The target was an intein from Flavobacterium, or possibly one domain of it. The site of interest combined a β-sheet face bearing several nonpolar side chains, charged loops at its edges, and a leucine-rich helix near the N-terminus.

Target sequence: MKKLKQSLSCLFLFIGLLTYSQSYELKEENFDIESVILNSTSLTQIMAKINFSFEQKGEKKRSDDGAYVTVQYKNESLITPLVTYTSQGEVTQIIFLMPKINSDSIGRELIRRYGTKVINGKEVIQRGYLTYDIRSDGDIGIFIIK

The binder was a 66-residue miniprotein with two helices joined by a loop.

Starting sequence: MSEDEDEEELTEEELEEALEAYEAIYDALFDAVARNVGNNGRLDKIASAALSLLAKLYSYIRRRMR

The predicted pose of the binder on its target:
Amino acid sequence: MKKLKQSLSCLFLFIGLLTYSQSYELKEENFDIESVILNSTSLTQIMAKINFSFEQKGEKKRSDDGAYVTVQYKNESLITPLVTYTSQGEVTQIIFLMPKINSDSIGRELIRRYGTKVINGKEVIQRGYLTYDIRSDGDIGIFIIK
Amino acid sequence: MSEDEDEEELTEEELEEALEAYEAIYDALFDAVARNVGNNGRLDKIASAALSLLAKLYSYIRRRMR
């Protein structure tokens, strides 16, 4: 536990030092979650961006019936994607946690573009085959994409 | 925005503890999502509960990151 805490603190210091020494670093080296969500039209496109910017954290977890596998990803940010696949490897769900300011900004733009509708008694945003379920509390947002 | 200034007093030890707690809740969310895939009602409740806990910790951690 102390070694993990020390590693996370060192990661913060490294990120700070890298940002300071790379003051004009290109955005594609950071995960721009607003651009990723707004510019992607499929779960596969979102997953390609996750694979570029994040690494698998720990072991995948199989559902009790064996039909699904969920994988946690991480990088230097507090954003941790949770991605669910079928047993055949098709992405069926992505969950992001992010700062509320980001989820609000993304949510407003998605609503402006596509409106909202009620599906199975729940208000969601629909874009083609994607549905977005966005909620927030305090300073954090949760973004469920199916 | 101005209320954020009153919260800049986390010690390094308190920040480390908050990051551990945040990771633990995230790991619990991961376990719950993995076990409840396909049950949208349970997943909805799990997401809401995790959001409430993580929101409190995120605000706490954010003070140190500024």

All structures and effects on binding described here came from computational prediction, not from experiments. Each variant was compared with its parent, the best design up to that point.

## Variant 1: E20V+S59K

E20 lay in binder helix 1 and S59 in helix 2. Neither had assignable contacts, because the starting design could not be placed reliably on the target. The variant came out behind in the prediction and was dropped. Its placement was also uncertain, leaving no structural explanation.

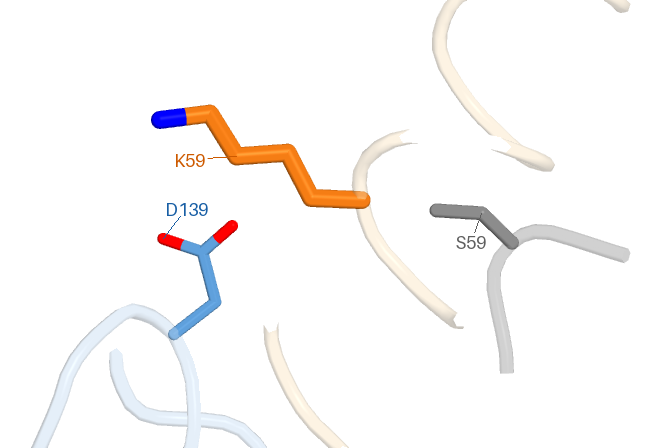
S59K near target D139, with the old binder overlaid on the new pose (old side chain gray, new orange, target residues blue). Dashes in these pictures mark polar contacts in a single prediction; the text goes by what most predictions agree on, which may be fewer bonds.

## Variant 2: V37I

V37I enlarged a residue of the binder's loop that had no known partners. Predicted binding was weaker, so valine stayed. There was still no dependable pose to show why.

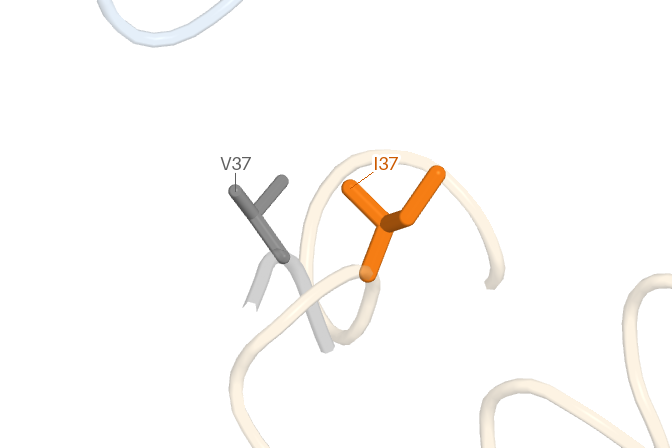
V37I, with the old binder overlaid on the new pose and no target residue close enough to draw.

## Variant 3: D44R

D44R reversed a charge in helix 2, where contacts were likewise undefined. It came out behind in the prediction and was discarded. Its docking remained too uncertain to interpret.

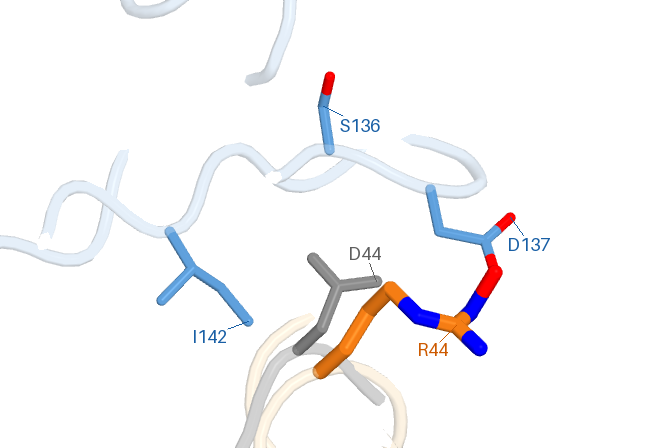
D44R near target S136, D137 and I142, with the old binder overlaid on the new pose.

## Variant 4: Y26M

Y26, in helix 1 and without established contacts, became methionine. This variant was predicted to bind more tightly and became the parent. A credible pose emerged, with M26 against target T80 and L97. A flexible, nonpolar chain probably fitted this part of the sheet better than a rigid ring with a hydroxyl.

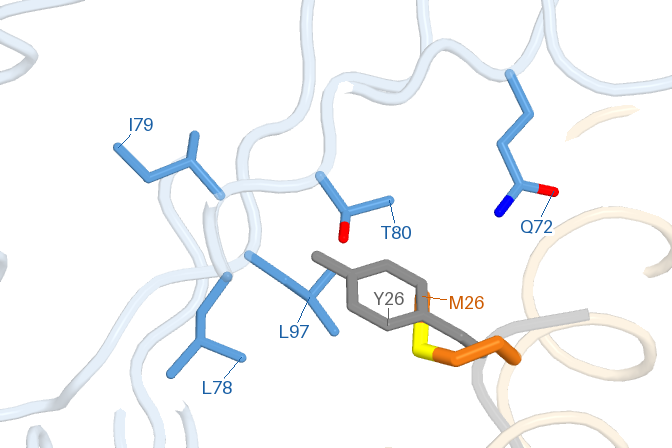
Y26M among target Q72, T80 and L97.

## Variant 5: E12G

E12G removed a side chain early in helix 1 that made no lasting target contact. The variant came out about level in the prediction, and the parent stayed. Glycine found no partner either, while the pose shifted and binder R35 lost its salt bridge to target D64, suggesting that this bridge was dispensable.

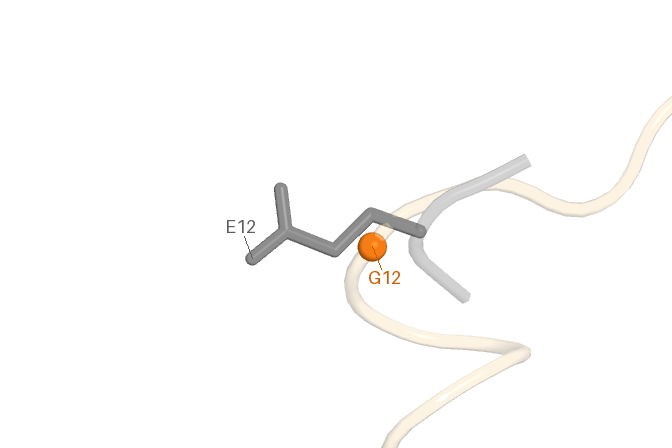
E12G, with the old binder overlaid on the new pose and no target residue within drawing range.

## Variant 6: L19V

L19V shortened a helix 1 residue that rested against target S7. Predicted binding hardly changed, and leucine was retained. Valine made no persistent contact, and the bridge from binder R35 to target D64 again disappeared. The contact with target S7 apparently contributed little.

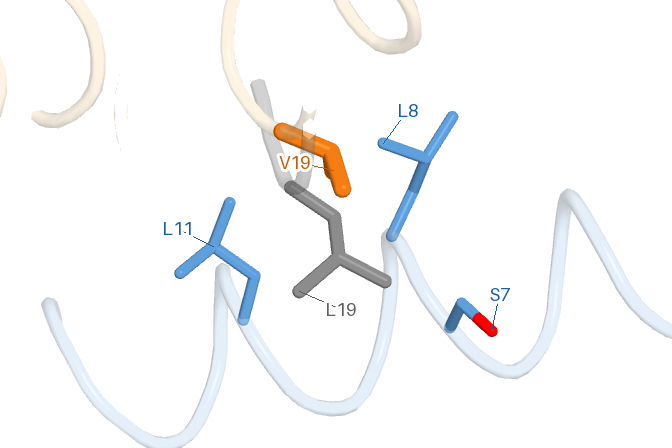
L19V beside target S7, L8 and L11.

## Variant 7: F30Y

F30Y added a hydroxyl to a helix 1 ring nestled among target K61, T70, V71, Q72 and L82. The variant was predicted to bind more weakly and was rejected. It no longer had a reliable pose. The pocket may have lacked room for the hydroxyl, or a hydrogen-bond partner to offset the cost of burying it.

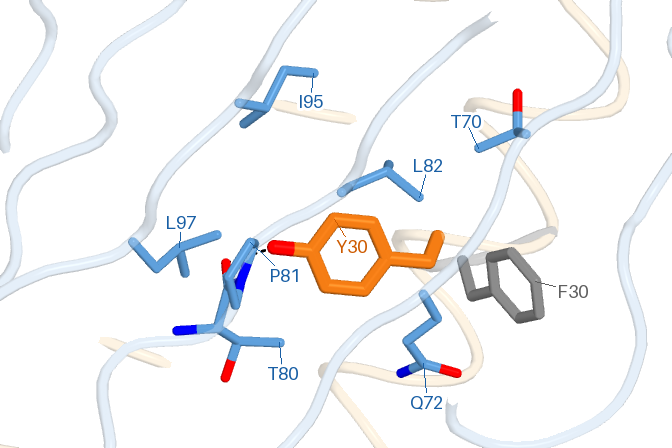
F30Y with target T70, Q72, L82 and L97.

## Variant 8: A47I

A47, in helix 2, only grazed target I142 and I144. With isoleucine there, the design came out ahead in the prediction and became the parent. I47 settled against both residues, probably filling hydrophobic space that alanine had left open. Elsewhere, binder E12 gained contact with target K5, and binder E23 lost a salt bridge to target K57.

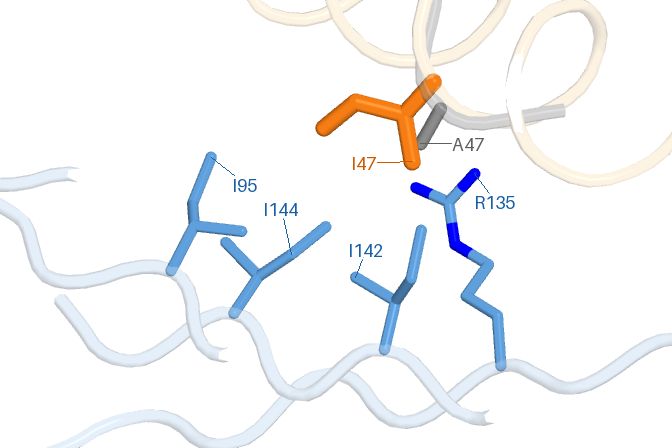
A47I facing target I95, R135, I142 and I144.

## Variant 9: Y22E

Y22E put an acid in place of a helix 1 ring that brushed target F14. Predicted binding tightened, and the mutation was carried forward. E22 only skimmed target L11, while binder I47 gained contact with target R135 and binder E12 left target K5. The benefit may have been indirect, since the local contacts did not explain it.

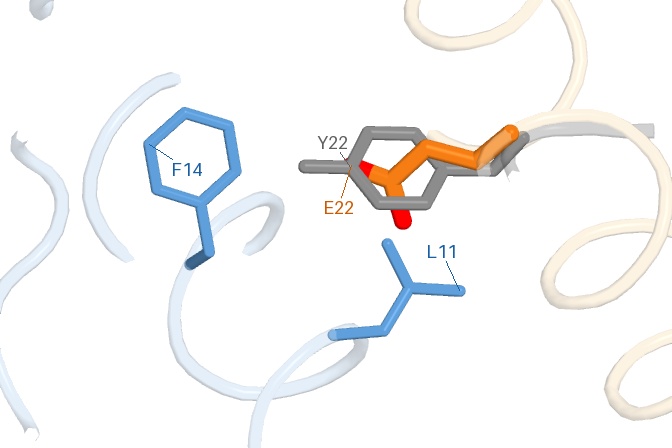
Y22E near target L11 and F14.

## Variant 10: D44V

D44V removed a helix 2 acid that formed salt bridges with target K122 and R135. D44 also made a backbone hydrogen bond to target R135 and sat near the like-charged target D133. The variant fell far behind in the prediction and was discarded.

Valine lay against target R135 and I142 without those polar bonds, and the pose shifted. Binder E22 and N40 gained contacts with target L11 and D133, respectively, but binder L19 lost target L8 and L11, and binder M26 lost target L97. Pairing with the two basic residues probably outweighed any repulsion from the nearby acid, which would also fit the earlier D44R result.

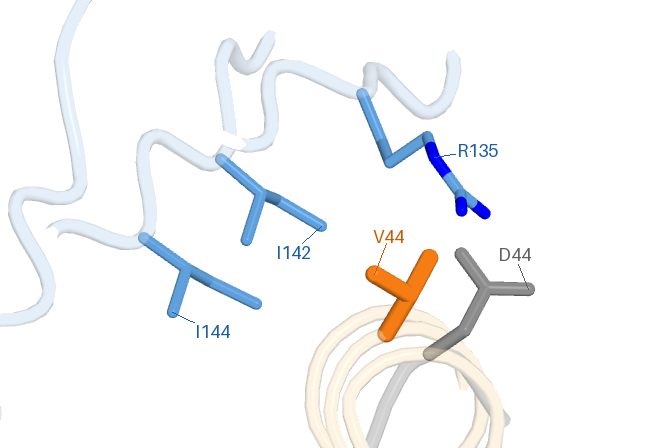
D44V near target R135, I142 and I144, with the old binder overlaid on the new pose.

## Variant 11: I46V+I61V

Two helix 2 isoleucines were shortened: I46 had no stable target contact, whereas I61 leaned on target L11 and I15. The pair came out ahead in the prediction, and both were kept. V46 remained unengaged, and V61 now met target F12. The smaller residue may have suited the target's helix better, but neither mutation was tested alone.

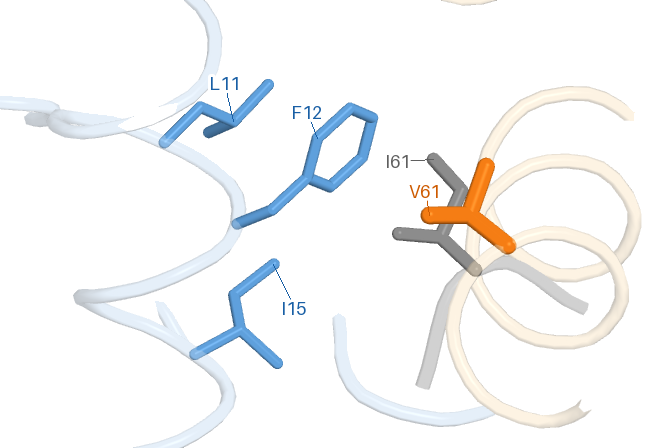
I61V beside target L11, F12 and I15.

## Variant 12: E22D+F30W

Both mutations fell in helix 1, where E22 by now rested on target L11 and F30 occupied its pocket. Binding was predicted to be weaker, so the parent stood. D22 lost its contact, and W30 kept only target Q72 and L82. The pose shifted, separating binder L19, M26 and L29 from target S7, T80 and L82, respectively. An oversized ring would agree with the F30Y result, although E22D could have shared the blame.

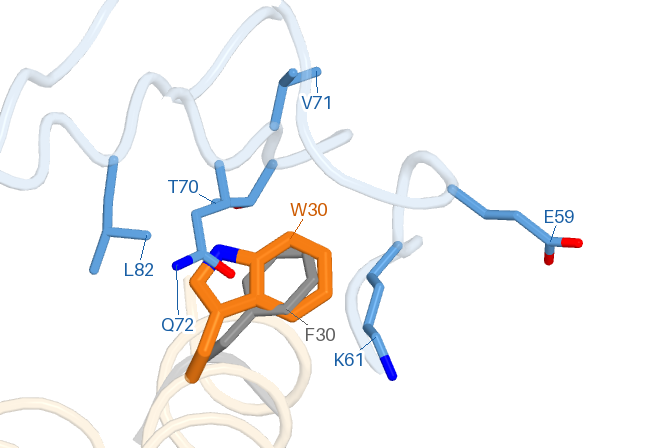
F30W among target K61, T70, V71, Q72 and L82.

## Variant 13: Y58A

Y58A removed a helix 2 ring lying against target I15 and I140. The prediction put variant and parent about even, and tyrosine stayed. Alanine made only glancing contact with target L17 and I140, so the ring seemed to add little despite sitting at the interface.

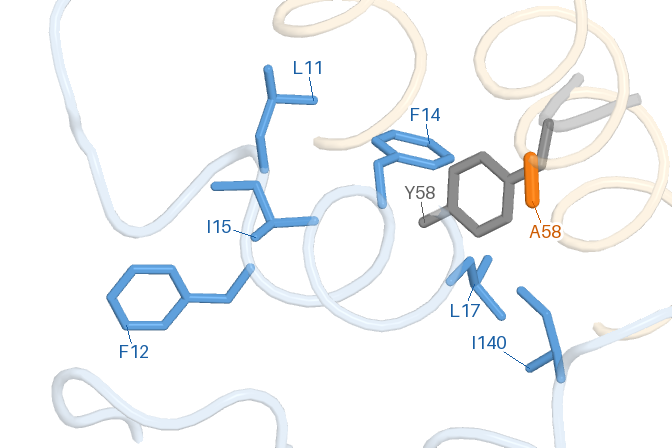
Y58A with target I15, L17 and I140.

## Variant 14: L51F

L51F enlarged a helix 2 residue seated against target R135, S136, D137 and I140. It came out behind in the prediction and was not kept. Phenylalanine left target R135 and reached target L97, G141 and I142, but binder L19, L29 and I47 lost their respective contacts with target S7, L82 and I142. The ring probably crowded its neighbours, gaining local contact at the expense of the wider fit.

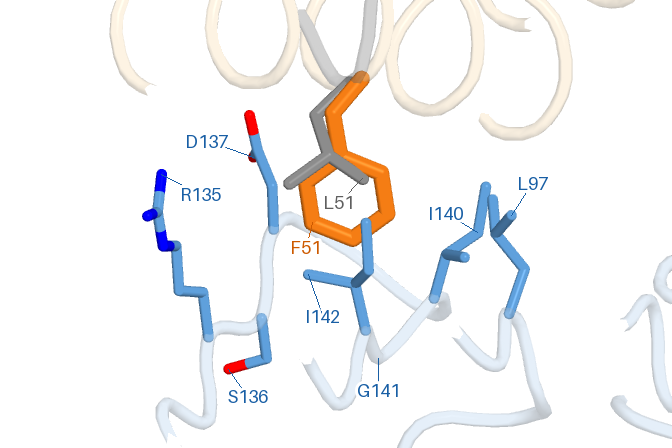
L51F among target L97, R135, D137, I140 and I142.

## Variant 15: E23D+A34W

In helix 1, E23 had no consistent target partner, while A34 sat against target K61 and T70. The double mutant was predicted to bind far more weakly and was dropped. No trustworthy pose remained. Tryptophan plausibly overfilled a space suited to alanine, though its effect could not be separated from that of E23D.

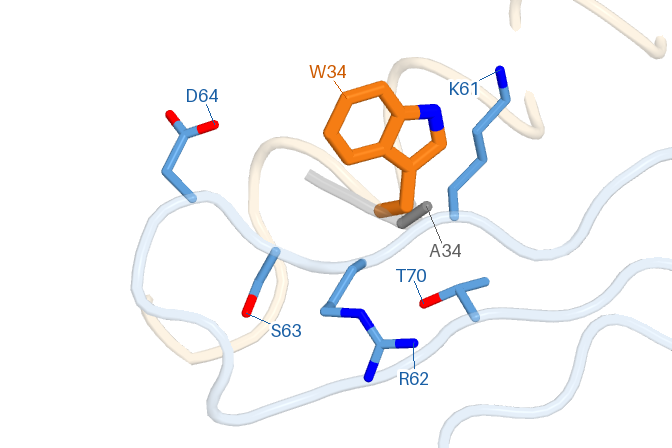
A34W near target K61, D64 and T70.

## Variant 16: A21R+V37A

A21, in helix 1, made no regular target contact, and V37, in the loop, touched target Y68 and T84. This variant came out ahead in the prediction, and both mutations were adopted. R21 found no steady partner, A37 kept only target Y68, and binder M26 lost target T80. These contacts did not explain the gain. A preference for a small residue at position 37 would fit V37I, but arginine might also have stabilized the acidic first helix.

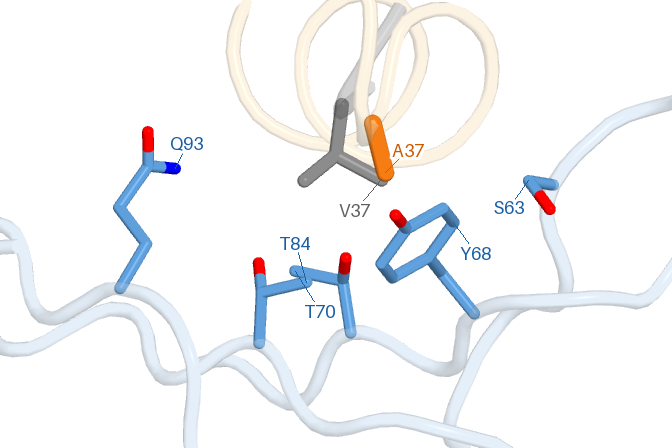
V37A beside target Y68, T70 and T84.

## The resulting design

Variant 16 was the best overall. It carried A21R+Y22E+Y26M+V37A+I46V+A47I+I61V and finished far ahead of the start in the prediction, with a confidently modelled interface.

Final sequence: MSEDEDEEELTEEELEEALEREEAIMDALFDAVARNAGNNGRLDKVISAALSLLAKLYSYVRRRMR

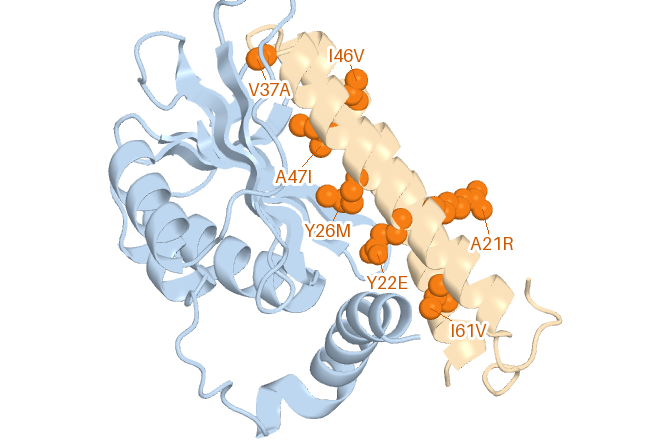
The whole complex, with the target pale blue, the binder pale orange and side chains that differ from the start as orange spheres.

## What this target wants

The predictions favored nonpolar side chains sized to fit the target's sheet. On helix 1, these were methionine at 26 against target L97, phenylalanine at 30 in the pocket around target T70 and L82, and probably alanine at 34. On helix 2, they were isoleucine at 47 against target I142 and I144, and leucine at 51 beside target I140.

They also favored aspartate at binder position 44, paired with target K122 and R135. Other modelled polar links went untested: salt bridges from binder D31 and R62 to target K61 and D139, and hydrogen bonds from binder N40 and S48 to target K146 and R135, respectively.

Binder positions 19 and 58 tolerated smaller residues. The changes to avoid, according to the predictions, were loss of the acid at 44 and extra bulk at 30, 51 and probably 34 and 37.